# Mutational analysis of a minibinder against a bacterial carboxypeptidase regulatory-like domain-containing protein

Target sequence: MKARHLFLATVPSLMLATSWPRVAAAQSTLVVVSVRDSTGAPVLPSRIDVLGMSIFALGDSLGRVVLSKVPGGRRTLQVRGIGFEDRQVAVDVVGDTLRLAAIVLRRTATARSVRIAVF

Starting binder sequence: MEFIINDDGEAVTSLSPEEFLKIFEREIKEEGEDDFSKQVLEKMRKAKSKKEALAYFLFFLQFR

The target is a bacterial carboxypeptidase regulatory-like domain-containing protein, or possibly one domain of it, and the binder has 64 residues. The site includes the target strand from Val114 to Phe119 and the loop preceding it, together with a surface formed by Pro45 to Arg47, Phe56, Leu58 to Asp60, and Arg80 to Ile82.

All structures and effects on binding described here come from computation rather than experiment. Each variant is compared with its parent, the best design up to that point.

## 1. Position 30

Binder glutamate 30, in helix 1, is mutated to arginine. The starting design cannot be placed reliably on the target, so its contacts are unknown. The variant scores level with the parent and is not retained. Reversing this charge leaves the binding mode unresolved.

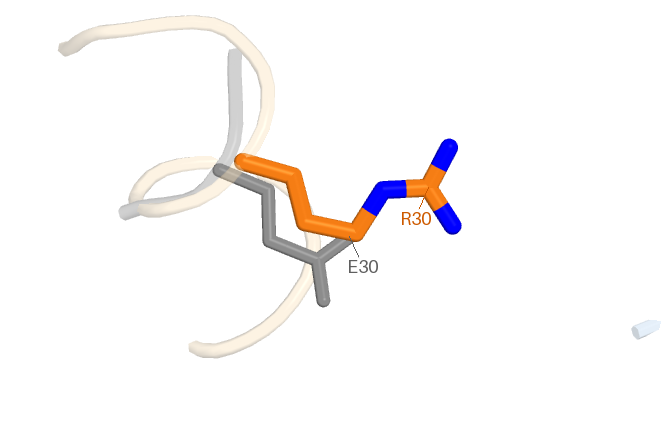
Glutamate 30 (gray) to arginine (orange), with the parent overlaid on the new pose and no target residue (otherwise blue) near enough to draw. Throughout, dashed lines are the polar contacts of just the one model drawn; the description keeps to bonds found in a majority of the models.

## 2. Positions 3, 35, 63 and 64

This variant mutates phenylalanine 3 to isoleucine in strand 1, aspartate 35 to tryptophan in helix 2, phenylalanine 63 to tryptophan in helix 3 and the terminal arginine 64 to tyrosine. None has assignable contacts in the parent. The result is a predicted loss, which the still uncertain placement cannot explain.

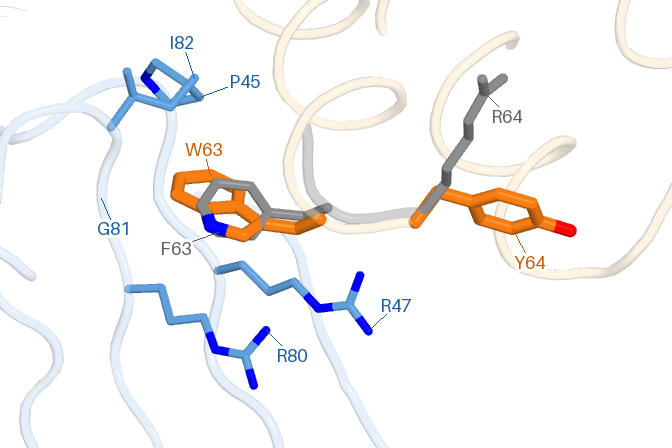
Phenylalanine 63 to tryptophan and arginine 64 to tyrosine, with target Pro45, Arg47, Arg80 and Ile82.

## 3. Position 35

The mutation is aspartate 35 to valine, at a helix 2 position with no defined partner. It is computed to be unfavorable. No dependable pose emerges, although valine's low helix propensity may contribute to the loss.

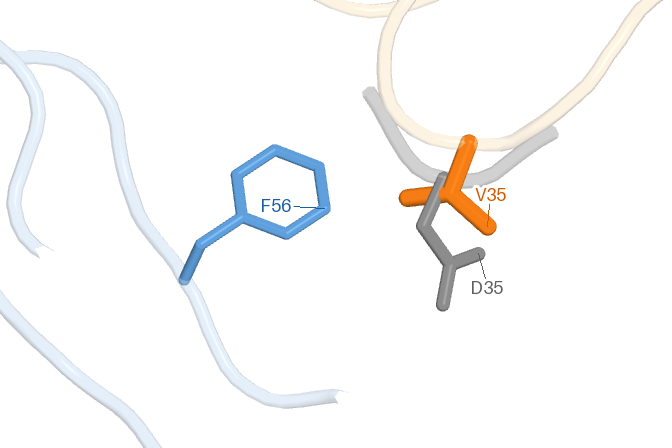
Aspartate 35 to valine, with target Phe56.

## 4. Positions 3, 7, 35 and 58

Phenylalanine 3 to isoleucine is combined with aspartate 7 to glutamate in a loop, aspartate 35 to glutamate, and leucine 58 to alanine in helix 3. The original contacts are again undefined. The variant scores above the parent and replaces it.

A defined interface now appears. Binder Ile3 forms a backbone hydrogen bond with target Ile116 and rests against Val118. Glu7 meets target Ala111, Glu35 lies against target Phe56, and Ala58 grazes target Ile82 and Ile116. Smaller side chains at positions 3 and 58 may let the strands pair, but no mutation can be credited individually.

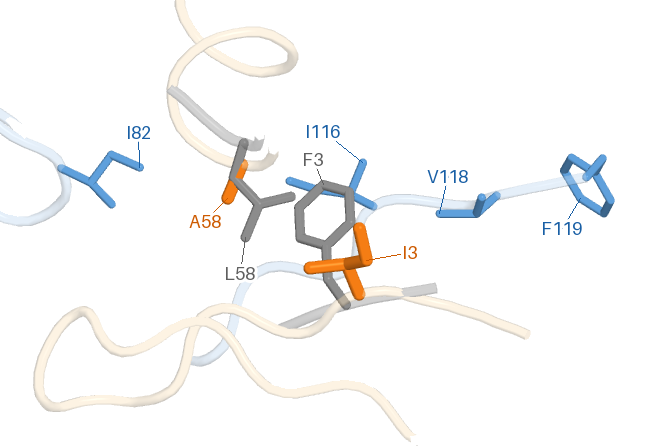
Phenylalanine 3 to isoleucine and leucine 58 to alanine, with target Ile82, Ile116, Val118 and Phe119.

## 5. Position 1

Methionine 1, whose backbone hydrogen-bonds to that of target Val118, is mutated to glycine. The change is expected to enhance affinity and is carried forward. Gly1 keeps the bond, and Ile4 gains contact with target Arg115, while Ile3 and Ile5 lose packing against target Val118 and Val114, respectively. The methionine side chain seems dispensable, though the source of the gain is unclear.

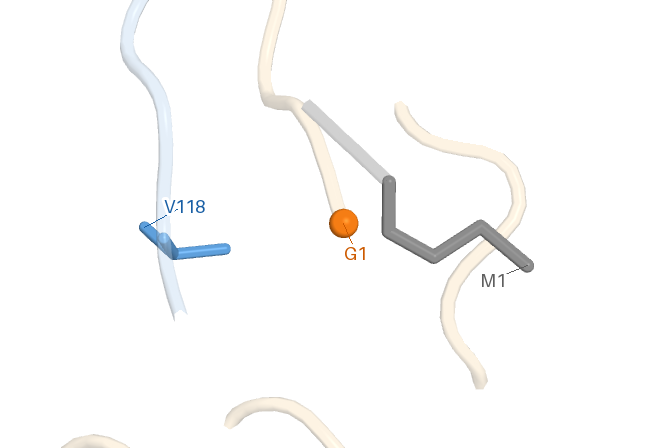
Methionine 1 to glycine, with target Val118.

## 6. Position 23

Isoleucine 23, which touches target Val118 from helix 1, is mutated to tyrosine. This variant scores below the parent. Tyr23 preserves the contact, and binder Ile3 and Leu15 also reach Val118. These added contacts do not explain the loss, but the larger polar ring may fit poorly beside the paired strands.

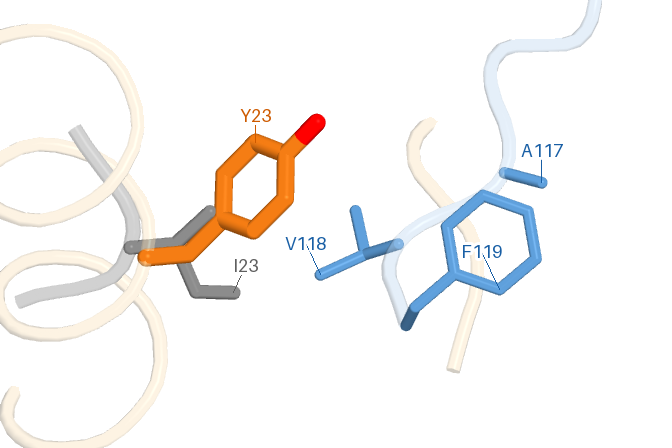
Isoleucine 23 to tyrosine, with target Ala117, Val118 and Phe119.

## 7. Positions 4 and 5

Strand 1 receives isoleucine 4 to glutamate and isoleucine 5 to leucine. Ile4 lies against target Arg115, while Ile5 pairs with the target backbone at Val114 and touches Ile116. Together the mutations are expected to reduce affinity. Neither new residue holds a stable contact, and Gly1 and Glu7 also lose interactions, suggesting that strand pairing is disrupted.

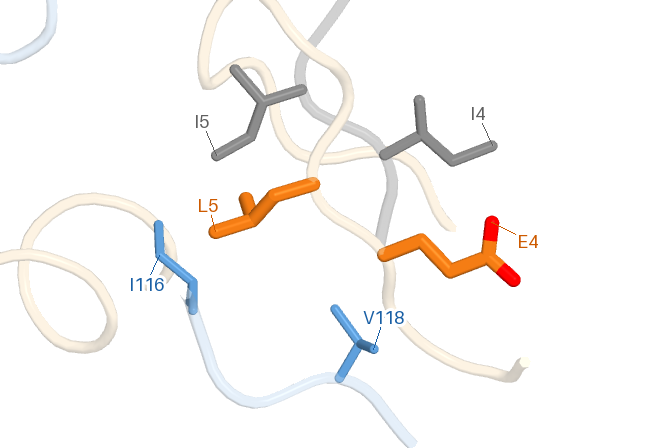
Isoleucine 4 to glutamate and isoleucine 5 to leucine, with target Ile116 and Val118 and the parent overlaid on the new pose.

## 8. Position 61

Leucine 61, which contacts target Ile116 from helix 3, is mutated to aspartate. A predicted loss follows. Asp61 has no lasting partner, the backbone bonds of Gly1 and Ile3 disappear, and Glu2 loses its salt bridge to target Arg115. Binder Phe24, Glu27 and Phe57 newly reach target Phe119 without compensating. A short, charged side chain is probably costly beside nonpolar Ile116.

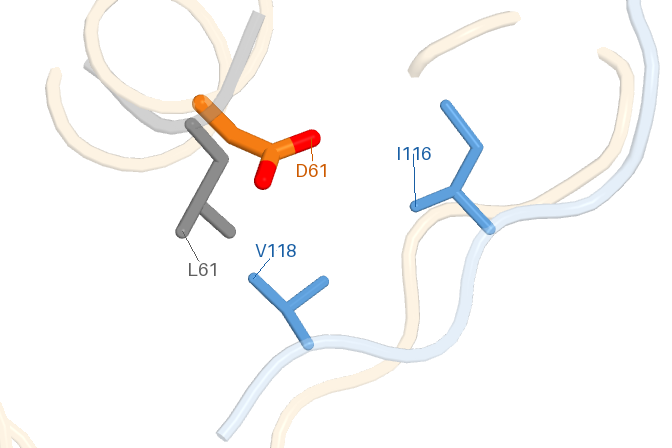
Leucine 61 to aspartate, with target Ile116 and Val118.

## 9. Positions 59 and 61

Helix 3 receives phenylalanine 59 to leucine and leucine 61 to lysine. Phe59 covers target Pro45, Ser46, Arg47 and Ile82, and Leu61 touches target Ile116. The pair is computed to be roughly neutral, so the parent stays. Leu59 exchanges target Arg47 for target Leu58. Lys61 retains the Ile116 contact, perhaps because lysine, unlike aspartate, offers a long aliphatic stem.

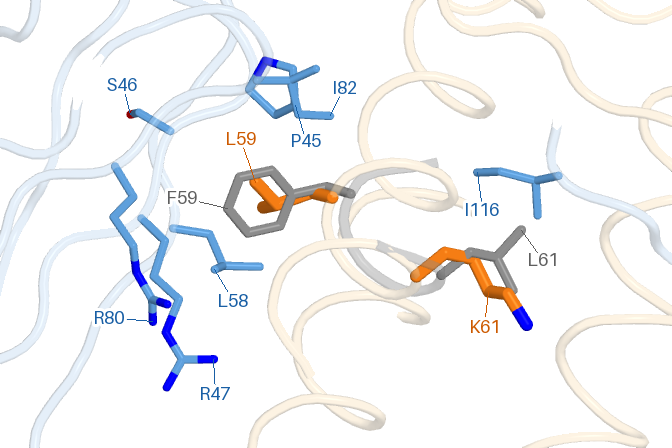
Phenylalanine 59 to leucine and leucine 61 to lysine, with target Pro45, Arg47, Leu58, Ile82 and Ile116.

## 10. Positions 1 and 56

Glycine 1 to asparagine accompanies tyrosine 56 to tryptophan in helix 3. Gly1 pairs with target Val118, while Tyr56 touches target Leu44 and Pro45 and hydrogen-bonds to the Gly59 backbone. The outcome is a predicted gain, and both mutations are kept.

Asn1 preserves the backbone bond and adds packing against Val118. Trp56 spans target Pro45 and Leu58, and binder Lys43 takes over the bond to target Gly59. The broad indole plausibly suits this nonpolar patch, although either mutation could be responsible.

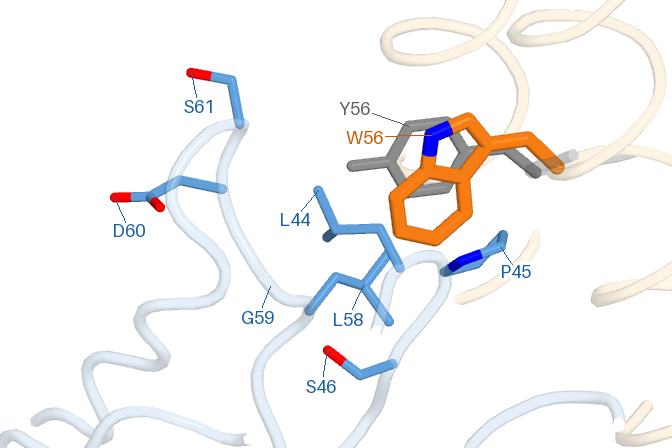
Tyrosine 56 to tryptophan, with target Leu44, Pro45, Leu58 and Gly59.

## 11. Position 59

Phenylalanine 59, now resting on target Pro45, Ser46, Arg47 and Gly81, is mutated to isoleucine. The variant scores far below the parent. Ile59 gives up target Arg47 and Gly81 and picks up Ile82. Leucine also lost Arg47 in variant 9 with no net penalty, so isoleucine's β-branched shape, awkward in a helix, may matter more than that contact.

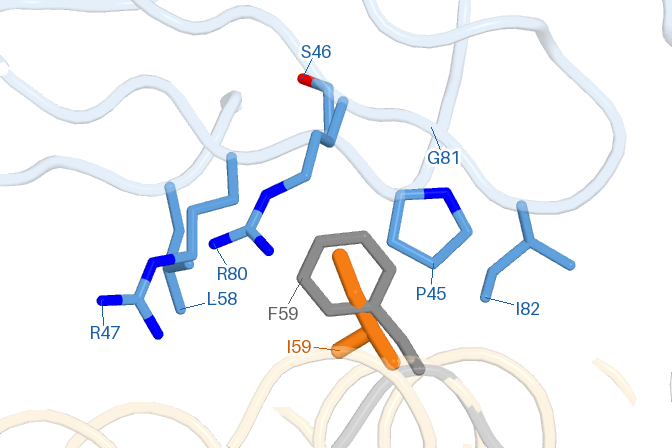
Phenylalanine 59 to isoleucine, with target Pro45, Ser46, Arg47, Gly81 and Ile82.

## 12. Positions 4, 5, 7 and 57

The mutations are isoleucine 4 to phenylalanine, isoleucine 5 to leucine, glutamate 7 to lysine and, in helix 3, phenylalanine 57 to valine. Ile4 skims target Ser113 to Arg115, Ile5 engages target Ile82 and Val114, Glu7 contacts target Ala111 and Arg112, and Phe57 brushes target Val118. The combination is computed to be unfavorable. None of the new residues engages the target consistently. Repulsion between Lys7 and target Arg112 is one possible cause, and a disturbed strand is another.

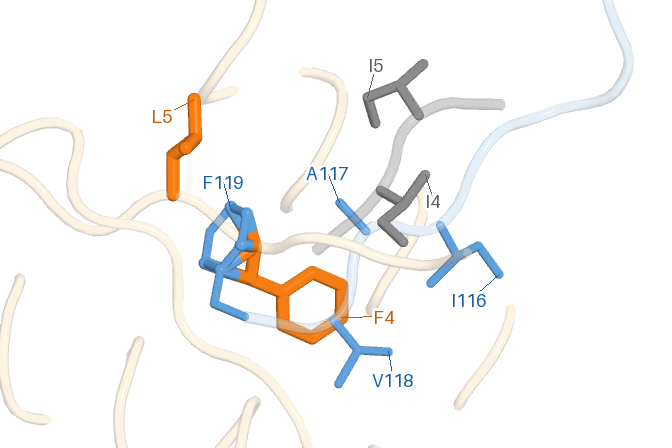
Isoleucine 4 to phenylalanine and isoleucine 5 to leucine, with target Ile116 to Phe119 and the parent overlaid on the new pose.

## 13. Positions 7, 36, 58 and 59

This variant combines glutamate 7 to lysine, phenylalanine 36 to isoleucine, alanine 58 to valine and phenylalanine 59 to leucine. From helix 2, Phe36 covers target Arg47, Phe56 and Leu58. Ala58 grazes target Ile82, while Glu7 and Phe59 sit as described above. The predicted loss is large.

Lys7 loses target Arg112, Ile36 loses target Leu58, and Leu59 trades target Gly81 for Ile82, which Val58 also contacts. Charge mismatch and reduced aromatic coverage may both contribute.

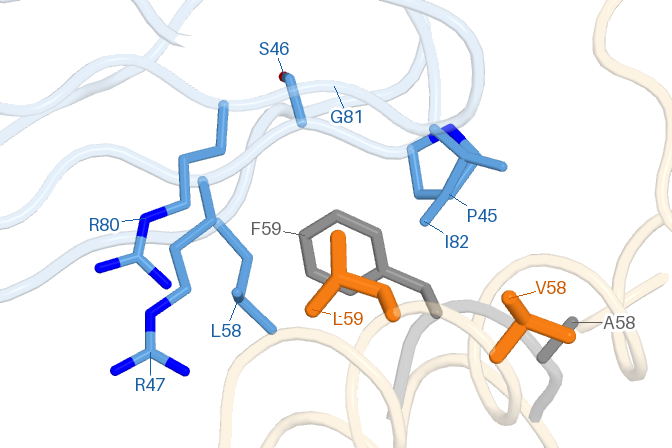
Alanine 58 to valine and phenylalanine 59 to leucine, with target Pro45, Arg47, Gly81 and Ile82.

## 14. Positions 3, 4, 8 and 36

Here the mutations are isoleucine 3 to lysine, isoleucine 4 to methionine, aspartate 8 to glycine and phenylalanine 36 to tyrosine. Ile3 engages target Ile116 and Val118, loop residue Asp8 brushes target Arg107, and Ile4 and Phe36 sit as before. The set is expected to reduce affinity sharply.

The binder shifts, with Lys3 pairing to target Ala117, Asn1 losing its backbone bond and Glu7 losing its packing. Tyr36 keeps the partners of Phe36, which tentatively points to the strand and loop mutations.

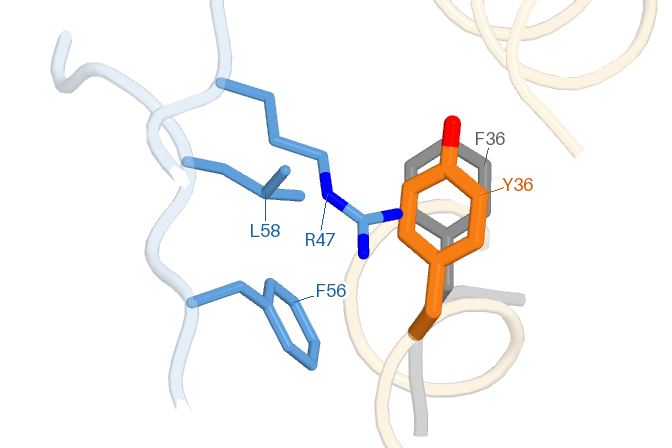
Phenylalanine 36 to tyrosine, with target Arg47, Phe56 and Leu58.

## 15. Positions 3, 7, 56 and 58

Isoleucine 3 to phenylalanine, glutamate 7 to aspartate, tryptophan 56 to tyrosine and alanine 58 to leucine all restore starting residues. In the parent, these positions meet the target's terminal strand, its preceding loop, the Pro45 patch and, lightly, Ile82. The variant is computed to be strongly unfavorable.

Tyr56 recovers its bond to target Gly59, but Phe3 and Asp7 make only glancing contact, and binder positions 1, 3 and 5 lose their backbone bonds. Bulk at positions 3 and 58 may obstruct pairing, consistent with variant 4.

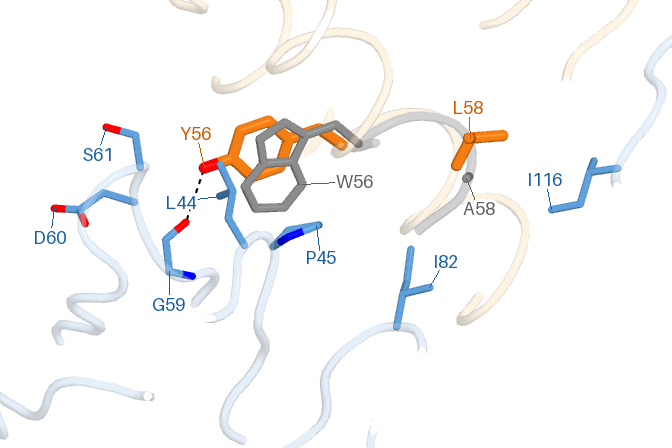
Tryptophan 56 to tyrosine and alanine 58 to leucine, with target Pro45, Gly59, Ile82 and Ile116.

## 16. Positions 5, 36, 58 and 59

Isoleucine 5 to glutamine joins phenylalanine 36 to tyrosine, alanine 58 to leucine and phenylalanine 59 to valine. Ile5 and Ala58 border target Ile82, and both phenylalanines touch target Arg47. A large predicted loss results.

Gln5 keeps its backbone bond but leaves target Ile82, against which binder Leu58 now rests. Tyr36 loses target Leu58, and Val59 reaches only target Pro45 and Ile82. Valine may share isoleucine's branching problem at position 59, although its effect is not isolated.

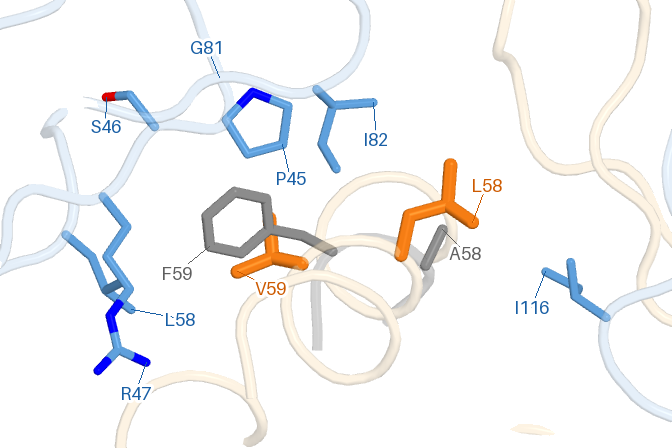
Alanine 58 to leucine and phenylalanine 59 to valine, with target Pro45, Ser46, Arg47 and Ile82.

## 17. Position 5

Isoleucine 5, which touches target Ile82 and pairs with Val114, is mutated to leucine. The variant scores above the parent and is adopted. Leu5 keeps these interactions, while Asn1 moves its backbone bond from target Val118 to Phe119. Glu2 gains packing against target Arg115 and Val118, and Asn1 and Ile23 leave Val118.

Leucine's shape may let the strand settle differently. The losses in variants 7 and 12 therefore probably depend on the accompanying mutations, which in both cases replace Ile4.

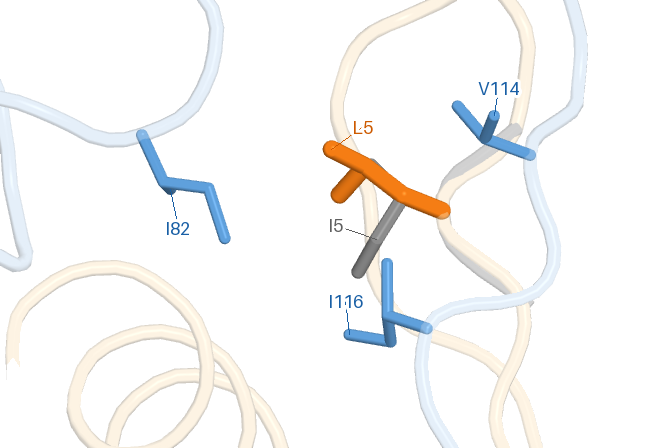
Isoleucine 5 to leucine, with target Ile82, Val114 and Ile116.

## Final design and target preferences

Variant 17 is the best design overall, scoring far above the start with a confidently predicted interface. It carries Asn1, Ile3, Leu5, Glu7, Glu35, Trp56 and Ala58 in place of the starting residues.

Final binder sequence: NEIILNEDGEAVTSLSPEEFLKIFEREIKEEGEDEFSKQVLEKMRKAKSKKEALAWFAFFLQFR

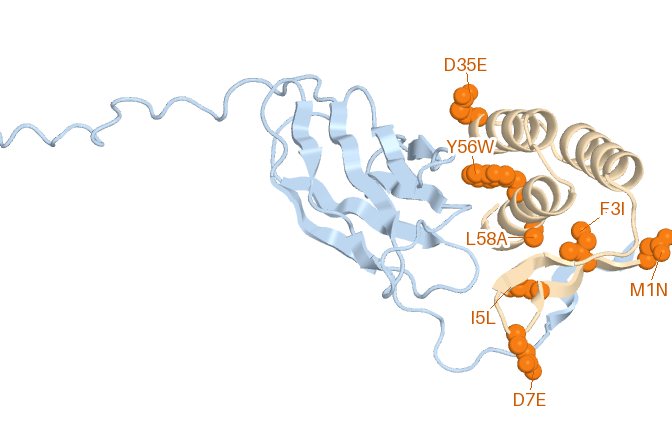
The final complex, with the target in pale blue, the binder in pale orange and side chains that differ from the start as orange spheres.

The predictions favor a binder strand that pairs with target Val114 to Phe119 through the backbones of positions 1, 3 and 5. The preferred strand has aliphatic Ile3, Ile4 and Leu5, flanked by Glu2, which forms a salt bridge with target Arg115, and Glu7, which lies against target Arg112. Binder Leu15, Ile23 and Phe57 gather around target Phe119.

They also favor aromatic coverage from the helices, with Phe36 on target Arg47, Phe56 and Leu58, Trp56 and Phe59 around target Pro45, and Phe63 on target Arg80 to Ile82. Binder position 58 appears best kept small, while position 61 seems to need some aliphatic length.

Single mutations argue against tyrosine at 23, isoleucine at 59 and aspartate at 61. With less certainty, because the evidence comes from combinations, the predictions also disfavor lysine at 7 and replacement of Ile3, Ile4 or Phe36.